The target is a DUF1579 domain-containing protein from Actinomycetes: MTSNCRSTLFDGGANLDEIVFPTKDFSGLTLRLYDTERDEWSLNWVNSLTGRMSPSIVGRFGPNGIGEFHGEEIHQGASVRCRFIWSGITADSARWEQAFSTTGGGWETNWIMDFRRTA

The starting binder is an antibody Fv, a pair of heavy and light variable domains: VH: QVQLVQSGAEVKKPGSSVKVSCKASGGNFDDNFMSWVRQAPGQGLEYLGEVVAIRDKTNYNKKFKGRVTITADKSTSTAYMELSSLRSEDTAVYYCARDEIFEPRGNFPFVYWGQGTMVTVSS VL: DVVMTQSPLSLPVTLGQPASISCRSSQSLVDEYSTNMLNWFQQRPGQSPRRLIYKAMIRSHGVPDRFSGSGSGTDFTLKISRVEAEDVGVYYCMQDLKSPITFGQGTKLEIK

This is the structural model for those sequences.
């Protein structure tokens, strides 16, 4: 999945990756967990500055292999709807998109990443 | 929503020091980087360094290492930039600018800017 | 340090016409996630800078769609499809892949 390794944990029921922000010298961990009862995935993110985990974002993959996740985050003191899209998933690559929407607004994509396995 | 308000203009002599403040309101001061960028008259932008208060962590542009000290005070939500051994070429508008770390997975550089502080170094 | 070189440095444009600003970096700005760590800022006369574009091509919130960014690696372009009077100012590119953060010299856009 990524150079920071999407480890296969729990027989595929979990994975973990790390994203490094080199100009800021901090990183974020994402733990993804499969909920067998709800047939959905949760995204659980922690940054190295605070050590605090953000509220979970949940979603699932459709038959076309595209995963869509929706959540609500507090961002600069305001509630913001967030959307994450995973697409183009292969054994060694994936694309991730992040978008925000405020009340009454459309979706604005604010981050696109292409991941690949390097080891 | 986030506002950054800087201290007023300063006139300084060569060899002295200046300390500029940047008070933040709105948003989460402790968890976000505050950077300092300067602009000499009629010239472009130059990065000085940054601080994040929760870790008391700084990064400096090596060009200014030894002359610049950047600090943060969580209790007042205020960042400071001190530049020592001033020279005439340090005459500039000094801006604070704030990143936005969006959990879960974003760092967006220089989303908010202060109004600027003119520092004039003259003999 | 990564050197950022803009051209032109002065850009007079007729209202309603397109404008194009080039930025070249001395090193690749592509990170390990294939993201181009290149930003564009606008500074209107007498104002603080404002971010227009990040990650080379993504518009910041509230930026009109007449602004677009493109490019990859070392060569980047900011385009304004139809210049308006409020677009007067200085435009800077900035890289945030490698320390220290560095800016281009700026491009002054004027209405002729």
């Amino acid at each position: 999945m990524t150079s920071n390794c999407r480890s296969t944990l729990f027989d595929g029921g979990a994975n973990l990756d790390e994203i490094v922000f080199p100009t800021k010298d901090f990183s974020g961990l994402t733990l993804r967990l499969y909920d067998t009862e709800r047939d959905e995935w949760s995204l659980n993110w922690v940054n190295s500055l605070t050590g605090r985990m953000s509220p979970s974002i949940v979603g699932r993959f459709g038959p076309n292999g595209i995963g869509e996740f929706h959540g609500e985050e507090i961002h600069q003191g305001a509630s913001v709807r967030c959307r994450f899209i995973w697409s183009g998933i292969t054994a060694d690559s994936a694309r991730w998109e992040q978008a925000f929407s405020t009340t009454g607004g459309g979706w604005e994509t604010n981050w696109i990443m292409d991941f690949r396995r390097t080891a | 929503q986030v506002q950054l308000v800087q201290s007023g203009a300063e006139v300084k002599k060569p060899g002295s020091s200046v300390k500029v403040s940047c008070k933040a309101s709105g948003g989460n001061f402790d968890d976000n980087f505050m950077s300092w960028v300067r602009q000499a008259p009629g010239q472009g932008l130059e990065y000085l360094g940054e601080v994040v208060a929760i870790r008391d962590k700084t990064n400096y542009n090596k060009k200014f290492k030894g002359r610049v000290t950047i600090t943060a005070d969580k209790s007042t939500s205020t960042a400071y930039m001190e530049l020592s051994s001033l020279r005439s070429e340090d005459t500039a508008v000094y801006y604070c600018a704030r990143d936005e770390i969006f959990e879960p997975r974003g760092n967006f550089p220089f989303v908010y800017w202060g109004q600027g502080t003119m520092v004039t170094v003259s003999s | 340090d990564v050197v950022m070189t803009q051209s032109p440095l002065s850009l007079p444009v007729t209202l309603g016409q397109p404008a194009s600003i080039s930025c070249r970096s001395s090193q690749s700005l592509v990170d390990e996630y294939s993201t181009n760590m290149l930003n564009w800022f606008q500074q209107r006369p007498g104002q603080s800078p404002r971010r227009l574009i990040y990650k080379a091509m993504i518009r910041s919130h509230g930026v009109p769609d007449r602004f677009s960014g493109s490019g990859s690696g070392t060569d980047f372009t900011l385009k304004i499809s139809r210049v308006e009077a409020e677009d007067v100012g200085v435009y800077y590119c900035m890289q945030d892949l490698k320390s220290p953060i560095t800016f281009g010299q700026g491009t002054k856009l004027e209405i002729k």

Numbering is sequential along each chain, with no antibody scheme. Binder residues are labelled heavy or light, and all others belong to the target. Every structure and change in binding here comes from computation, with nothing measured.

The site is a stretch of strands and their neighbouring loops, rich in aromatics such as F26, W45, F84, W96, F100 and W111. The heavy CDR3 loop lies across it. To one side, heavy E50 and heavy D99 form salt bridges with K24, and heavy CDR2 meets L49. The light chain covers the strand from N110 to F115. Each candidate is built on the best design so far, the working design, and compared with it.

The first candidate changes Y to N at heavy position 112. Modeling suggests that the binder loses affinity. The tyrosine rests against Q76, and the shorter asparagine may be unable to replace that ring. The model cannot place the new side chain reliably, so this explanation is tentative.

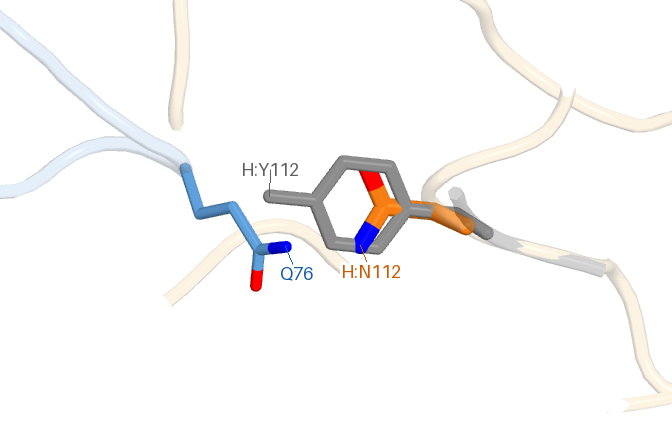
Y to N at heavy position 112 beside Q76, with the old side chain in gray, the new one in orange and the target in blue. Only one of the repeated predictions is pictured each time, with dashes for its possible hydrogen bonds; only those that persist from model to model count as bonds in the text.

Next come S to L at light position 60 and L to Y at light position 97. In the prediction, the pair appears to be neutral. Light S60 only grazes E108, while its replacement leans on Q76. At light 97, a glancing touch on P22 and T23 becomes packing against P22. Meanwhile, heavy E100 loses Q76, so gains and losses may cancel. Neither edit is kept.

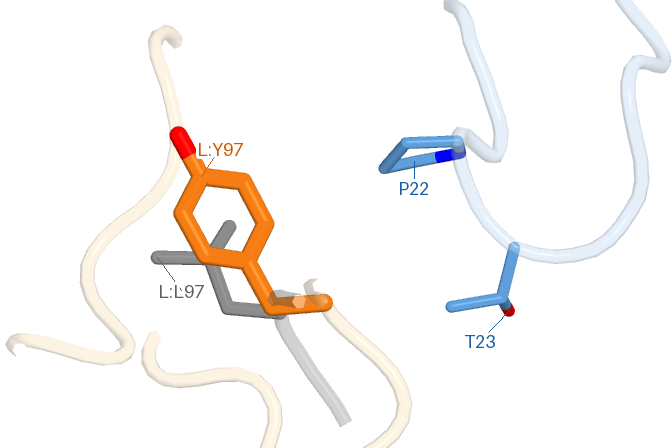
L to Y at light position 97, with P22 and T23.

If G to L at heavy position 27 and I to D at light position 101 go ahead, the working design is expected to remain the better binder. Neither original residue has a steady hold on the target, and neither replacement can be placed with confidence. The contacts do not explain the loss or show which edit is responsible.

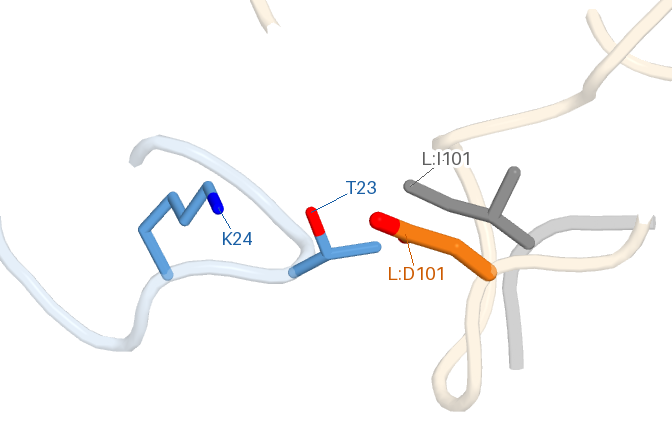
I to D at light position 101, with T23 and K24.

Now set I to M at heavy position 101, together with M to W at light position 37, against the working design: the candidate is predicted to bind far tighter. Heavy 101 sits against F26 either way. Light 37 goes from having no stable contact to packing against both P22 and W111, the kind of ring surfaces that suit a broad indole. That makes the tryptophan a plausible contributor, but the edits are never separated and other contacts shift too. Both enter the working design.

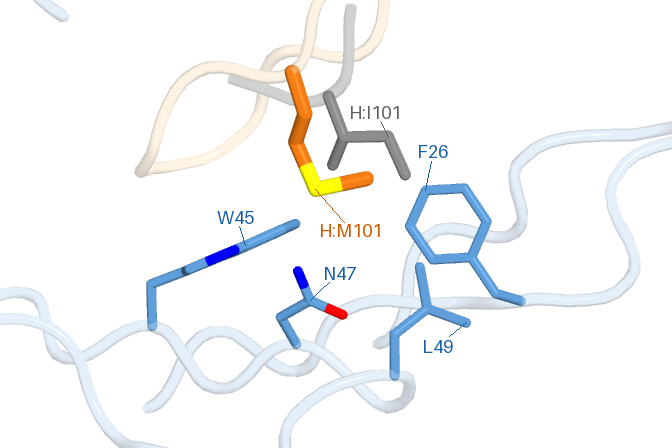
I to M at heavy position 101, with F26, W45, N47 and L49.

With I to F at light position 58, modeling suggests that the binder gains affinity. In the working design, the isoleucine reaches only N110. Phenylalanine spreads over T109, N110, W111 and I112, and covering more of this strand probably outweighs a lost hydrogen bond between heavy N59 and the K24 backbone. The edit is carried forward.

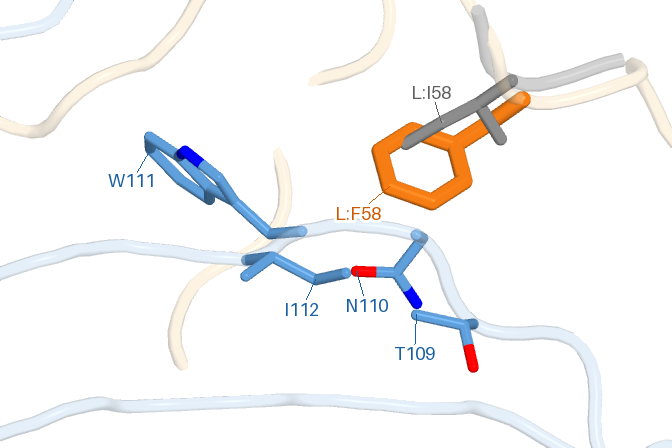
I to F at light position 58, with T109, N110, W111 and I112.

Changing F to L at heavy position 102 appears to compromise predicted binding. The phenylalanine lies among H75, V80 and F100. Leucine keeps H75 and F100 but misses V80, and heavy R105 loses a hydrogen bond to Q98. Being hydrophobic is apparently not enough here, where the reach and flat face of a ring seem to matter.

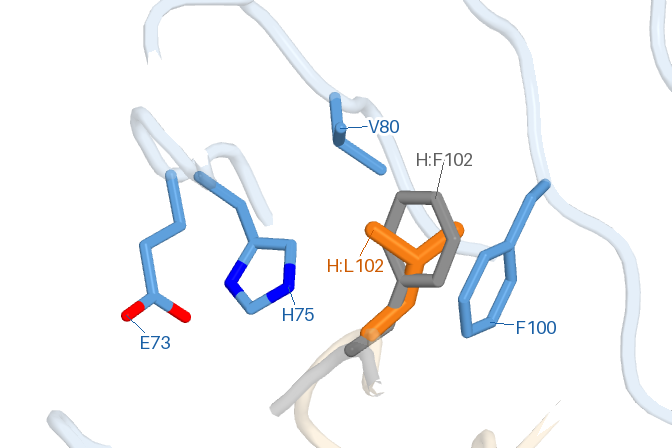
F to L at heavy position 102, with E73, H75, V80 and F100.

If F to P at heavy position 102 is combined with R to P at heavy position 105, the working design is predicted to stay ahead. Heavy P102 retains only F100. Heavy P105 still fits against aromatics, but it gives up the arginine's salt bridge to D17 and side-chain hydrogen bonds to T30 and Q98. Either loss could matter, as could the constraint of two more prolines in the loop.

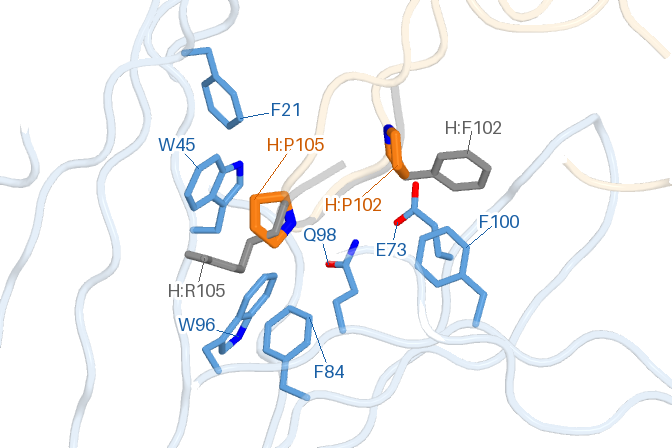
F to P at heavy position 102 and R to P at heavy position 105, with surroundings including W45, F84, W96, Q98 and F100.

How does D to I at heavy position 99 compare with the working design? The candidate binds more weakly in the model. Aspartate forms a salt bridge with K24, whereas isoleucine can only lie against it. The likely cost is a charged lysine left with a greasy neighbour in place of one of its acidic partners.

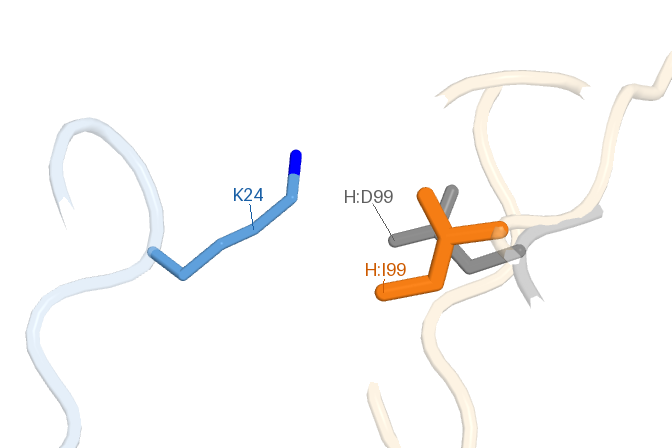
D to I at heavy position 99, with K24.

After I to Y at light position 101, modeling points to a large loss of affinity. In the current working design, the isoleucine rests on T23. Tyrosine trades that for a hydrogen bond to K24, while heavy V52 loses L49 and heavy R105 loses its hydrogen bonds to Q98. The bulkier residue may nudge the whole binder out of position, at a price the new bond cannot repay.

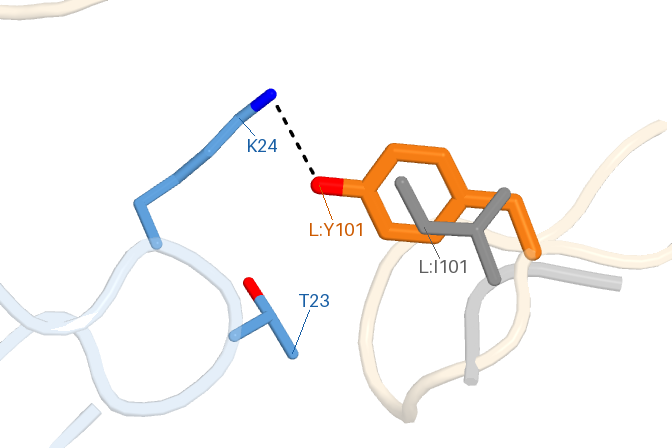
I to Y at light position 101, with T23 and K24.

According to the calculation, P to Y at heavy position 104 appears to boost binding. Proline contacts W45, I57 and F84. Tyrosine lets go of W45, keeps the other two, adds S54 and C82, and forms a hydrogen bond with the P55 backbone. This spot seems to suit a large ring with a polar tip, even though neighbouring heavy E103 rearranges its hydrogen bonds. The edit joins the working design.

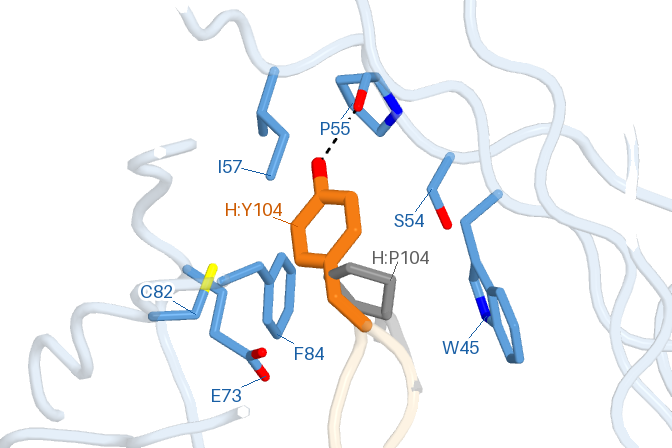
P to Y at heavy position 104, with W45, S54, P55, I57, E73, C82 and F84.

Make I to V at heavy position 54 and S to F at light position 99, and the working design is expected to keep the advantage. Both positions turn faint contacts into firmer ones, heavy V54 with L49 and light F99 with T23. Elsewhere, though, heavy E50 stops packing against K24, heavy Y104 loses F84, and heavy R105 drops a hydrogen bond to Q98. Heavy E103 also ends up near the like-charged E73. These shifts may outweigh the local gains, though neither edit can be singled out.

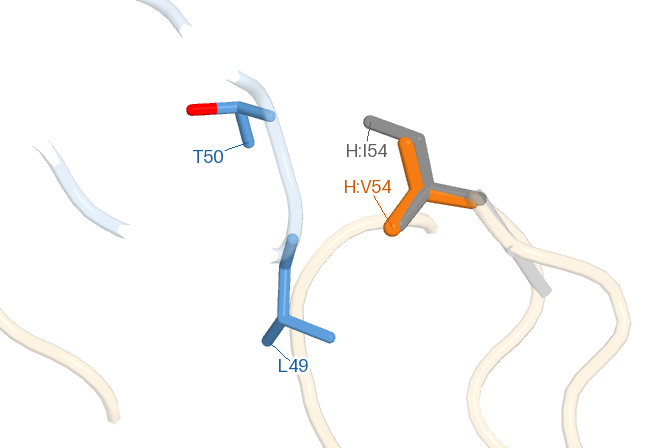
I to V at heavy position 54, with L49 and T50.

Put Y to L at light position 33 beside the working design, and the two are predicted to bind about equally. Leucine gives up N4, I19 and a hydrogen bond to the E18 backbone. It keeps M113, F115 and the backbone-to-backbone bond with D114, which may be the more important part of this position's job. The tyrosine stays.

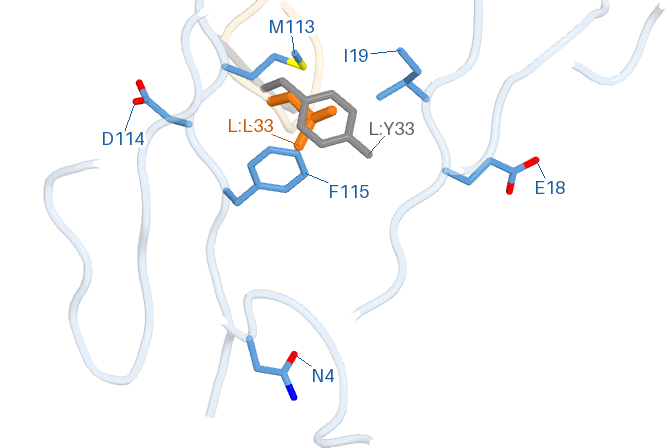
Y to L at light position 33, with N4, E18, I19, M113, D114 and F115.

With R to P at heavy position 105 on its own, modeling indicates that affinity falls. Proline preserves packing against W45 and F84 and the backbone hydrogen bond to Q98. It loses W96, the D17 salt bridge and the side-chain bonds to T30 and Q98. Arginine's long stem and charged tip seem to fit this mixed aromatic and polar patch, despite the positive R32 nearby.

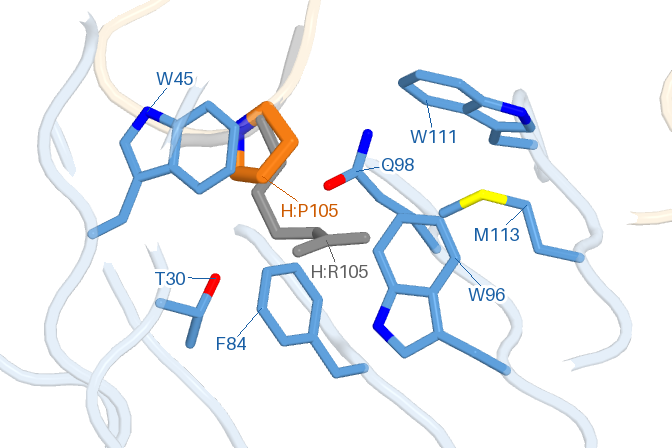
R to P at heavy position 105, with surroundings including T30, W45, F84, W96 and Q98.

D to Y at heavy position 31 appears neutral for computed binding. The aspartate just brushes L49 and T50, while tyrosine settles against T50. A little extra packing on this target loop seems to be worth little, and the edit is left out.

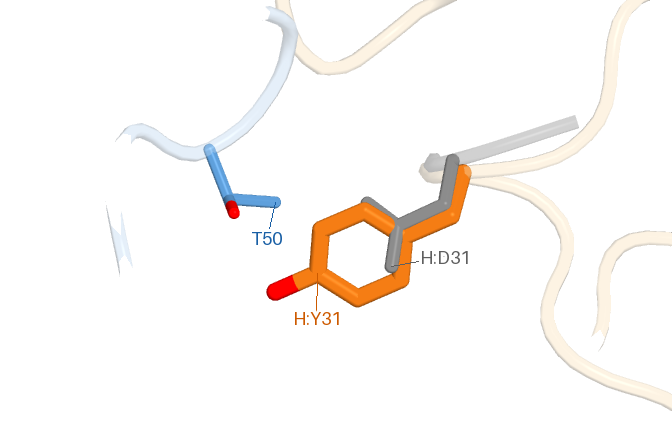
D to Y at heavy position 31, with T50.

If Y to S at light position 54 goes ahead, the candidate is expected to roughly match the working design. This framework tyrosine lies against N110, which serine hardly reaches. Light F58 and heavy F108 also cover N110, perhaps making the ring dispensable. The working design is unchanged.

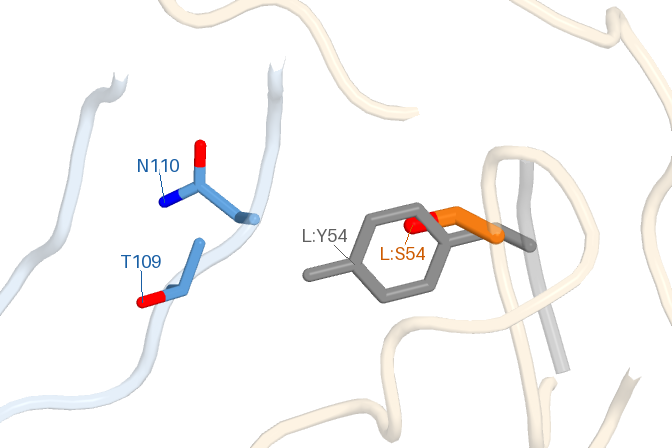
Y to S at light position 54, with T109 and N110.

The best design overall carries I to M at heavy position 101, P to Y at heavy position 104, M to W at light position 37 and I to F at light position 58. It is predicted to bind far better than the start, and its interface is modelled with confidence.

Its sequence is: VH: QVQLVQSGAEVKKPGSSVKVSCKASGGNFDDNFMSWVRQAPGQGLEYLGEVVAIRDKTNYNKKFKGRVTITADKSTSTAYMELSSLRSEDTAVYYCARDEMFEYRGNFPFVYWGQGTMVTVSS VL: DVVMTQSPLSLPVTLGQPASISCRSSQSLVDEYSTNWLNWFQQRPGQSPRRLIYKAMFRSHGVPDRFSGSGSGTDFTLKISRVEAEDVGVYYCMQDLKSPITFGQGTKLEIK

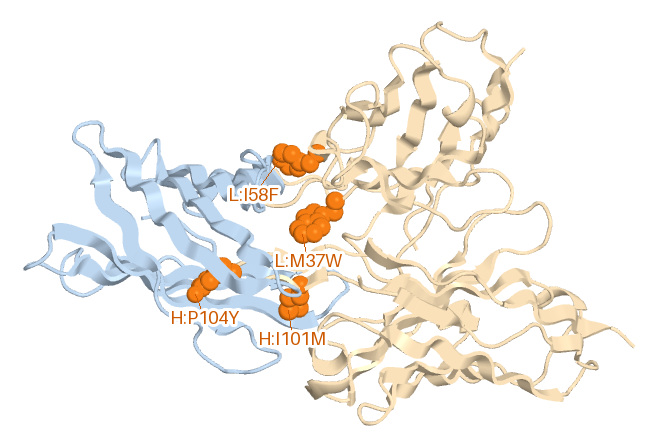
The final complex, with the target in pale blue, the binder in pale orange and the side chains that differ from the start as orange spheres.

For this target, the predictions favor aromatic side chains that span several residues of the strand surface. Heavy CDR3 carries the centre, with phenylalanine at heavy 102 against H75, V80 and F100, and tyrosine at heavy 104 against I57, C82 and F84. Phenylalanine at light 58 covers T109 through I112. Tryptophan at light 37 and methionine at heavy 101 are favored as a pair.

The predictions also favor matching the target's charges, with aspartate at heavy 99 for K24 and arginine at heavy 105 for D17, and keeping tyrosine at heavy 112 and isoleucine at light 101. Heavy 31, light 33 and light 54 look more forgiving. They argue against removing those salt bridges, shrinking the rings at heavy 102 or heavy 112, and placing a bulky tyrosine at light 101, beside T23 and K24.